Engineer: The target is a bacterial GIY-YIG domain-containing protein: MARWFCYLLECADGSLYTGITPALERRVRRHNDGSASKYTRARRPVRLVWAEPWPDRASASRREWHVKRLPRVAKRTLALRGAETR

The starting nanobody, numbered sequentially along its chain, is: QVKLEESGGGLVQAGGSLRLSCAASERTSSTDNFAWFRQAPGAEREFVAVIKWKSGSTYYADSVKGRFTISRDNAKVTVYLQMNNLKREDTAVYFCAVNQLRRIITNSELYVYWGQGTQVTVSS

Predicted starting complex, target first:
Amino acid sequence: MARWFCYLLECADGSLYTGITPALERRVRRHNDGSASKYTRARRPVRLVWAEPWPDRASASRREWHVKRLPRVAKRTLALRGAETR
Amino acid sequence: QVKLEESGGGLVQAGGSLRLSCAASERTSSTDNFAWFRQAPGAEREFVAVIKWKSGSTYYADSVKGRFTISRDNAKVTVYLQMNNLKREDTAVYFCAVNQLRRIITNSELYVYWGQGTQVTVSS
Repeated sequence: MARWFCYLLECADGSLYTGITPALERRVRRHNDGSASKYTRARRPVRLVWAEPWPDRASASRREWHVKRLPRVAKRTLALRGAETR
Repeated sequence: QVKLEESGGGLVQAGGSLRLSCAASERTSSTDNFAWFRQAPGAEREFVAVIKWKSGSTYYADSVKGRFTISRDNAKVTVYLQMNNLKREDTAVYFCAVNQLRRIITNSELYVYWGQGTQVTVSS
């Protein structure tokens, strides 16, 4: 059963990057290879600090939009809690 | 960036023991989960055990509780899986995996670094 994730990466400069993906391993590897985004490429290495599963891309995208708009402190609070387990 | 190398697999008779090792190529963060997963032919990858690098807290799948012990060696950046009283149903390729999430994680989809796997075969 395919699932989507909304996730946060901590970049080398301490900044947080929000994204979505159906495959966290591949996506994190792409970020660290420098082939995922200009933002993270310039701030490598990155590490996964939070992830949250969603049943489909649309719901993960809605969550991504909300997370991107969170203040930095709130994003850090998500990272302190870590990933939701199933 | 983190490379994992498993070793210690092999052929063993039912009731026997094996010890698997997973060496990490570089220092890991204090939030790391080190986990063992296994996959039998035709089956989905299954959670076995996990240890939090910093706290040493562990969690086990019900099917291996009391028989398997996960442990770590901080100096060698190595995690072990001691497998005792092995059963035929323990036959699988065993994979070491790491993520850097703060909570204990049993979902394989949340692991971002994986080893190549080591075969464990338990004969009748």

Analyst: Structures and outcomes alike are computed, not measured, so binding changes reflect how each variant's interface is predicted to fare.

Engineer: The first trial is L101F, in the binder's CDR3 loop, where leucine packs against the target's L48, V49 and W50. Does the variant bind more tightly or more loosely?

Analyst: Far more loosely, by prediction, so leucine stays. Phenylalanine keeps those contacts and also reaches the target's G82 and A83. Extra contact need not mean a better fit, and the rigid ring may suit this spot poorly.

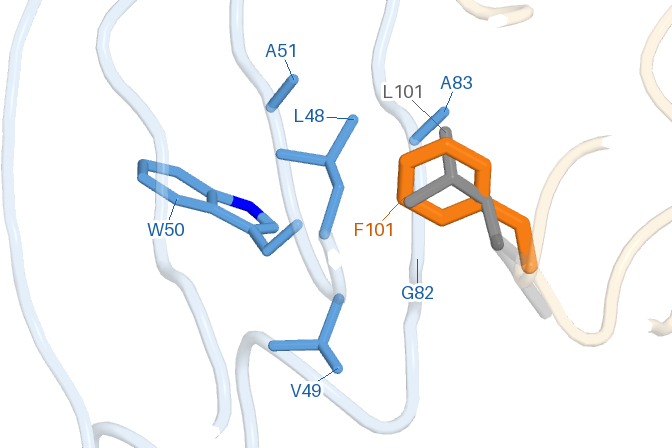
L101F beside target residues L48, V49, W50, G82 and A83, with the old side chain gray, the new one orange and the target's residues blue. Here and below, any dashes link polar atoms that lie close in one sampled model; the text goes by what most predictions agree on, which may be fewer bonds.

Engineer: The binder's R102, also in CDR3, lies against the target's L80. How does R102L affect the favourability of binding?

Analyst: Predicted favourability drops sharply, and arginine is kept. The variant has no reliable placement on the target. Pairing leucine with leucine sounds reasonable, but arginine's reach or charged tip may matter here.

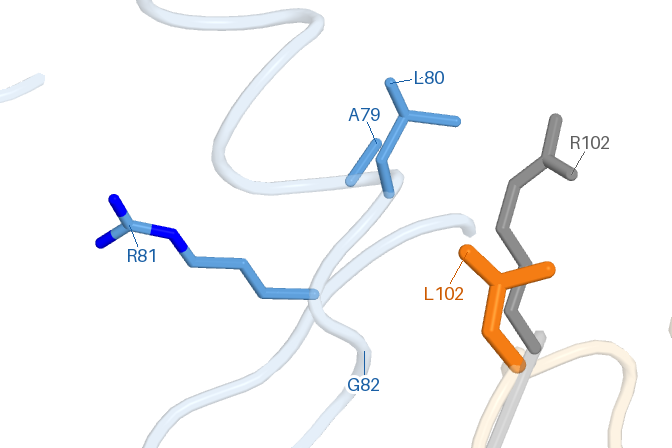
R102L near target residues A79, L80, R81 and G82.

Engineer: Is L110F a gain-of-affinity edit? That CDR3 leucine rests on the target's F5.

Analyst: Yes, predicted affinity improves, and this variant becomes the parent sequence. Phenylalanine keeps F5 and adds the target's L24, A51, A83 and T85. The larger ring probably fills a mostly nonpolar patch that leucine only partly covers.

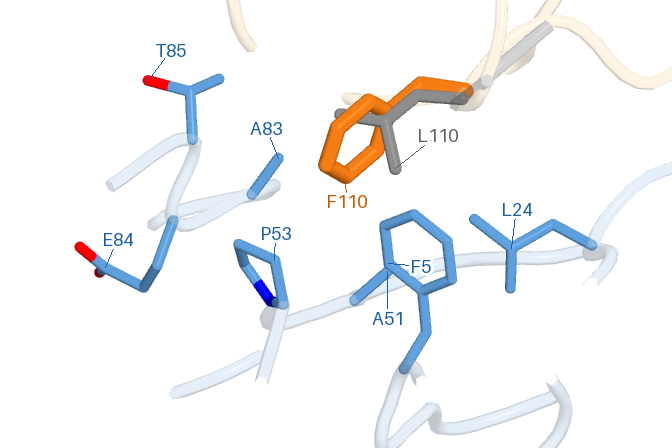
L110F among target residues F5, L24, A51, A83 and T85.

Engineer: Suppose F110W replaces that ring, which touches the target's F5, L24, A51, A83 and T85. Is that an upgrade?

Analyst: No, a predicted downgrade, so F110 remains. Tryptophan holds the target's F5, A51 and A83 and gains P53, but loses L24 and T85. Elsewhere, binder T31 hydrogen-bonds to target R47, and binder W114 meets target E25. The bulkier ring may force the binder to sit differently.

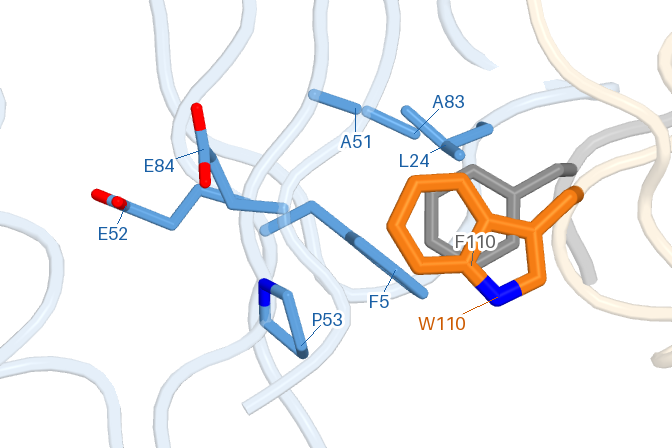
F110W with target residues F5, L24, A51, P53 and A83.

Engineer: The binder's Y111, in CDR3, only grazes the target's E25. Is binding tighter or looser with Y111K?

Analyst: Much looser in the prediction, and tyrosine stays. No dependable bound arrangement emerges, although lysine could in principle pair with glutamate. So faint a contact doesn't explain the loss; perhaps tyrosine supports the loop's own shape.

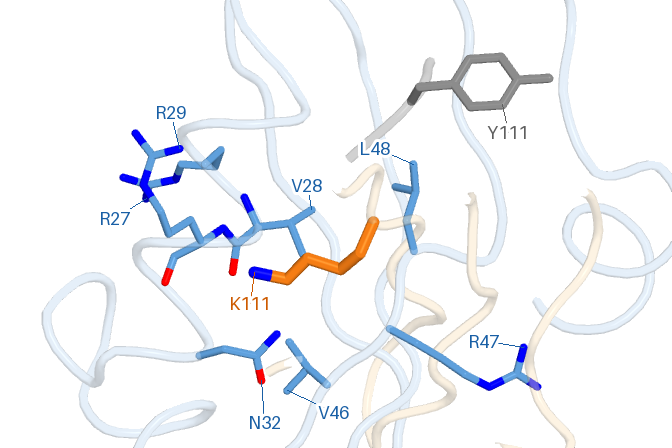
Y111K, laid onto the parent's pose, near target residues V28, N32, R47 and L48.

Engineer: The binder's Q100, in CDR3, packs against R47 on a target strand. What does Q100E do to the favourability of binding?

Analyst: It is predicted to go down, so glutamine is retained. Glutamate still lies against R47 but forms no salt bridge, while binder S30 gains contact with R47 and binder W114 with target E25. The new charge may give up water without finding a proper partner.

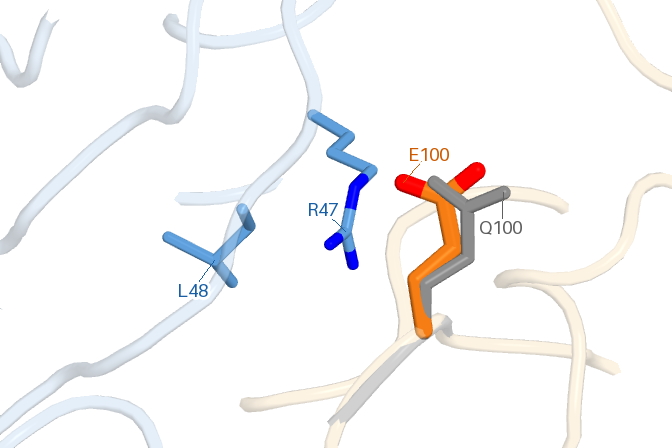
Q100E beside target residues R47 and L48.

Engineer: Does N107D gain affinity? This CDR3 asparagine just brushes R3, in a target loop.

Analyst: Yes, computed affinity rises, and D107 joins F110 in the parent sequence. Aspartate forms a salt bridge with the target's R3. It is nearly the same size as asparagine, so the benefit likely comes from a well-placed negative charge.

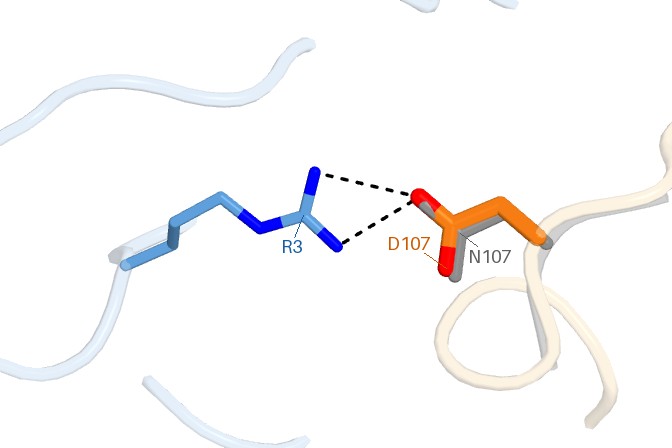
N107D next to the target's R3.

Engineer: In this parent, the CDR3 residue E109 also forms a salt bridge with the target's R3, and it packs against F5. Would E109V be an upgrade?

Analyst: No, a large predicted downgrade, and it is dropped. Valine keeps F5 but not the bridge. Target A83 also loses its packing with binder R103 and meets binder L101 instead. That shift suggests more than a lost charge: valine, branched close to the backbone, may distort the loop.

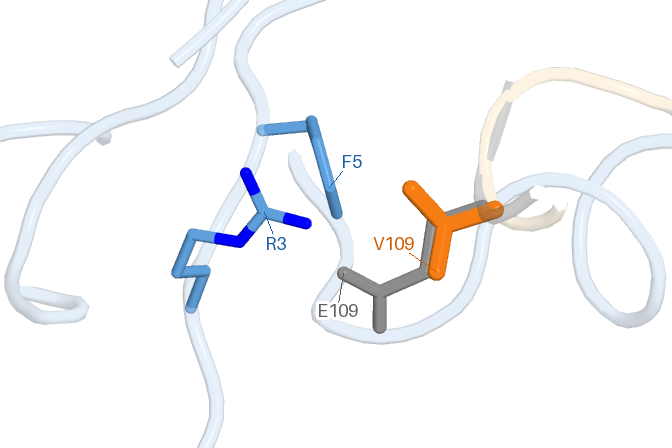
E109V with target residues R3 and F5.

Engineer: The binder's R103, in CDR3, packs against the target's A83 and hydrogen-bonds to its backbone. Does R103Y tighten or loosen binding?

Analyst: It is expected to loosen it greatly, so R103 stays. The variant cannot be placed with confidence. A long, flexible arginine is well suited to reaching a backbone oxygen, which a stiff tyrosine probably cannot do from here.

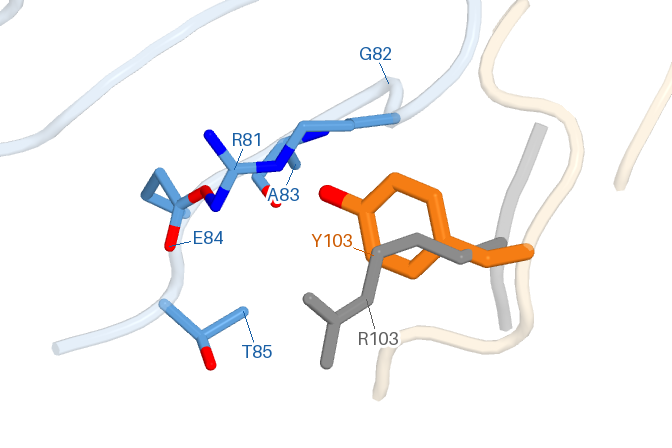
R103Y, laid onto the parent's pose, near target residues R81, G82 and A83.

Engineer: The binder's F110 now contacts the target's F5, A51, P53, A83 and T85. How does the favourability of binding respond to F110D?

Analyst: It falls steeply in the prediction, and phenylalanine is kept. No convincing complex appears. Aspartate removes the ring and puts a charge against a largely nonpolar surface, both probably costly.

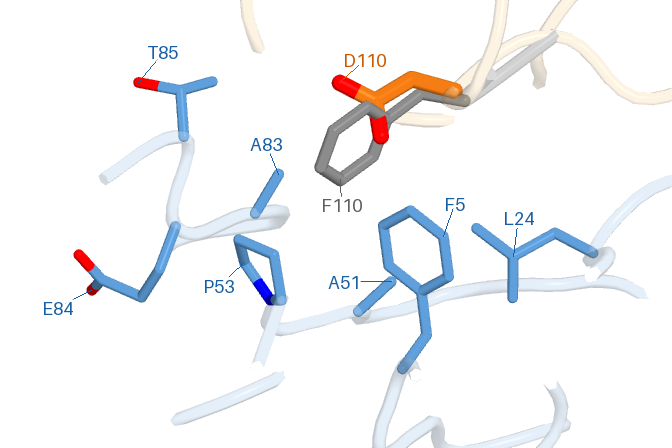
F110D, laid onto the parent's pose, among target residues F5, A51, P53, A83 and T85.

Engineer: Is F110T, replacing the same ring on the same patch, a gain in affinity?

Analyst: No, predicted affinity is greatly reduced, leaving the parent sequence unchanged. Threonine only skims the target's F5, L24 and L48. Binder R103 lets go of target A83 and moves to R81, while binder I105 and D107 meet target A83 and T85, respectively. Threonine seems too small for the patch, and the loop settles differently.

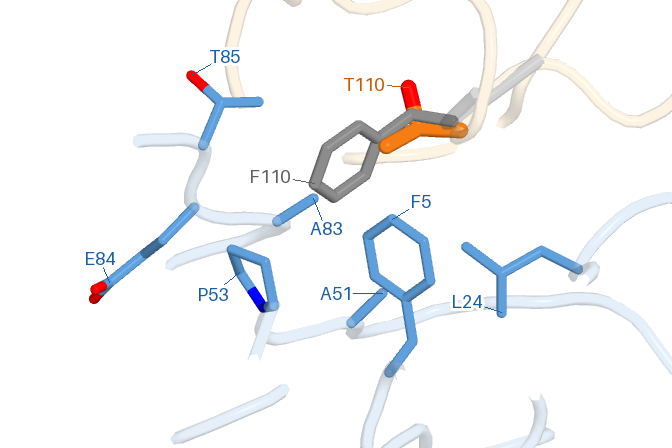
F110T with target residues F5, L24, A51, A83 and T85.

Engineer: The binder's Y113, in CDR3, lightly touches V28 and N32 on a target helix. Would swapping in Y113F be an upgrade?

Analyst: More of a wash, as predicted, so the parent keeps tyrosine. Phenylalanine makes no consistent contact with the target. The hydroxyl and those light touches apparently contribute little.

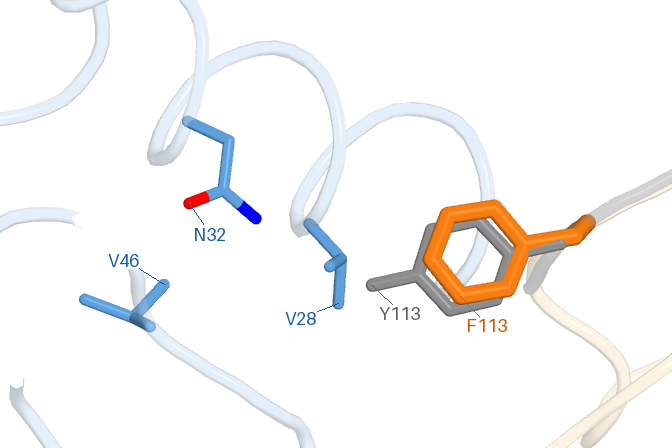
Y113F near target residues V28, N32 and V46.

Engineer: The binder's L101 currently sits against the target's L48, V49 and G82. Tighter or looser with L101H?

Analyst: Predicted binding is far looser, and L101 remains. The variant finds no trustworthy position on the target. Histidine is both flat and polar, probably a poor match for a site that accommodates a branched hydrocarbon.

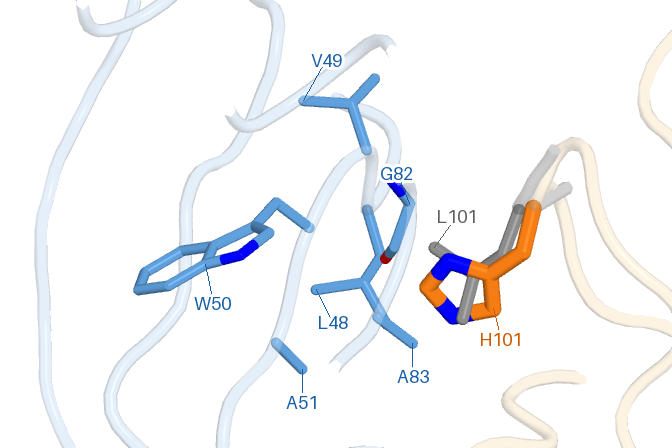
L101H, laid onto the parent's pose, beside target residues L48, V49, W50 and G82.

Engineer: The binder's E109 still has its salt bridge to the target's R3 and its contact with F5. How does E109G change the favourability of binding?

Analyst: Predicted favourability goes up, and G109 enters the parent sequence alongside D107 and F110. Glycine makes only glancing contact with the target's R3, F5 and L24, so contacts don't explain the gain. The bridge from this position appears dispensable. Glycine may allow a loop shape that glutamate hinders and valine hinders more.

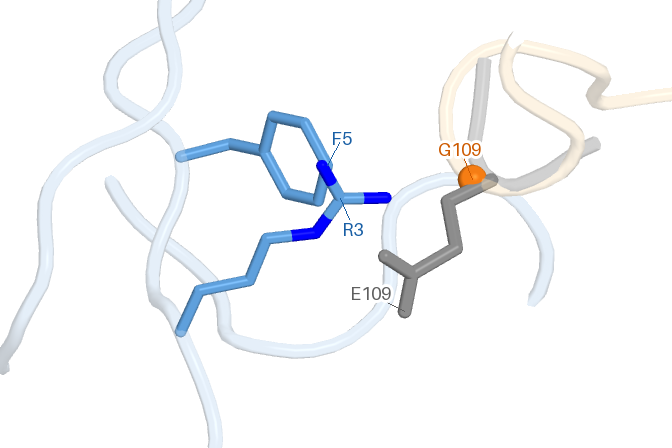
E109G with target residues R3 and F5.

Engineer: In the new parent, binder L101 touches the target's L48, V49, W50 and G82. Does L101D improve affinity?

Analyst: No, it greatly reduces predicted affinity and is discarded. The bound arrangement becomes uncertain. Aspartate branches much as leucine does, but its charge is probably expensive to bury against this hydrophobic strand.

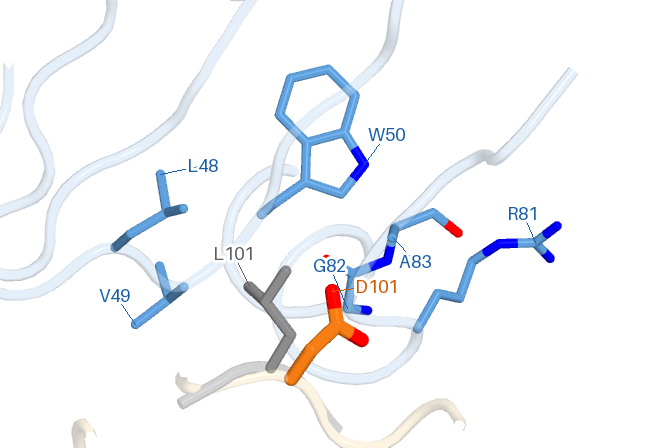
L101D, laid onto the parent's pose, beside target residues L48, V49, W50 and G82.

Engineer: Binder D107 forms a salt bridge with the target's R3. Suppose D107N restores the starting residue. Is that an upgrade?

Analyst: No, the prediction is a downgrade, so aspartate stays. Asparagine has no lasting hold on the target, though binder W114 picks up target E25. Together with the forward edit, this suggests the charge at 107 helps whether position 109 is glutamate or glycine.

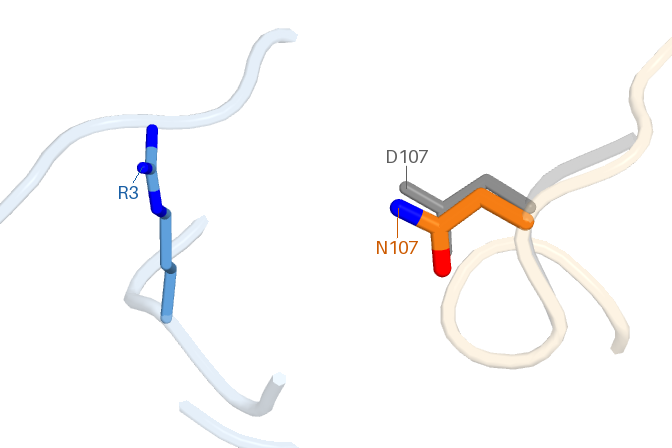
D107N next to the target's R3.

Engineer: Does L101T bind more tightly or more loosely than the parent, whose leucine lies against the target's L48, V49, W50 and G82?

Analyst: Much more loosely, according to the prediction, so leucine is retained. Threonine keeps the target's L48, V49 and G82 and adds A83, but loses W50. Binder R103 shifts its backbone hydrogen bond from target A83 to R81, and binder W114 meets target E25. Threonine is probably too short and polar to replace leucine.

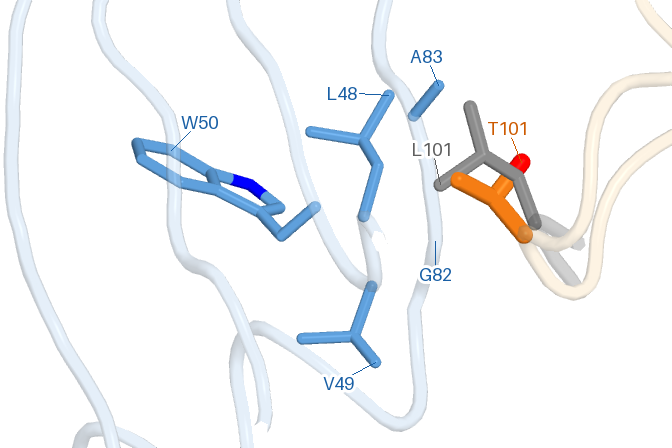
L101T among target residues L48, V49, W50, G82 and A83.

Engineer: Which design is best overall?

Analyst: The one carrying N107D, E109G and L110F. It has a confidently modelled interface and is predicted to bind far better than the start. Its sequence is: QVKLEESGGGLVQAGGSLRLSCAASERTSSTDNFAWFRQAPGAEREFVAVIKWKSGSTYYADSVKGRFTISRDNAKVTVYLQMNNLKREDTAVYFCAVNQLRRIITDSGFYVYWGQGTQVTVSS

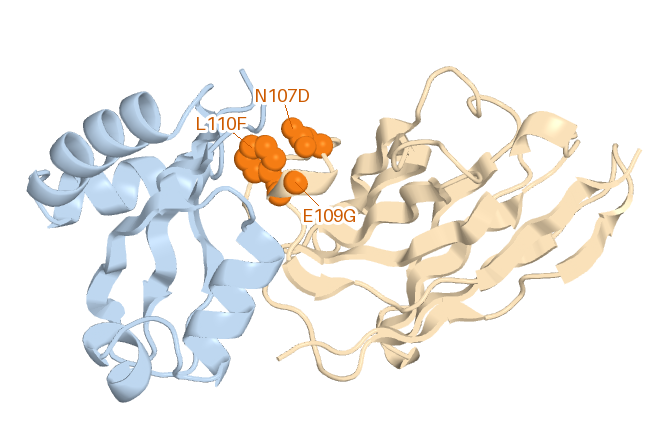
The whole final complex, with the target pale blue, the binder pale orange and the side chains that differ from the start as orange spheres.

Engineer: What does this target want from a binder?

Analyst: The predictions favor an interface carried by CDR3, with two closely fitted hydrophobic side chains. Binder position 101 wants leucine against the target's L48, V49, W50 and G82. Position 110 wants phenylalanine on the target's F5, A51, P53, A83 and T85, with leucine and tryptophan both fitting less well.

Around these, the predictions favor aspartate at binder position 107 to pair with target R3, and glycine at 109. They prefer arginine at 102, against target L80, and at 103, bonded to the backbone of target A83. Neutral glutamine at 100 suits target R47 better than glutamate does. Binder V112 packs against the target's L24, E25 and V28, but no trial varies it.

They disfavor aromatic rings at binder position 101, small polar or acidic residues at 101 or 110, and valine at 109. Light contact is no guarantee that a position is free to change: 113 tolerates phenylalanine, but swapping tyrosine for lysine at 111 is predicted to cost heavily.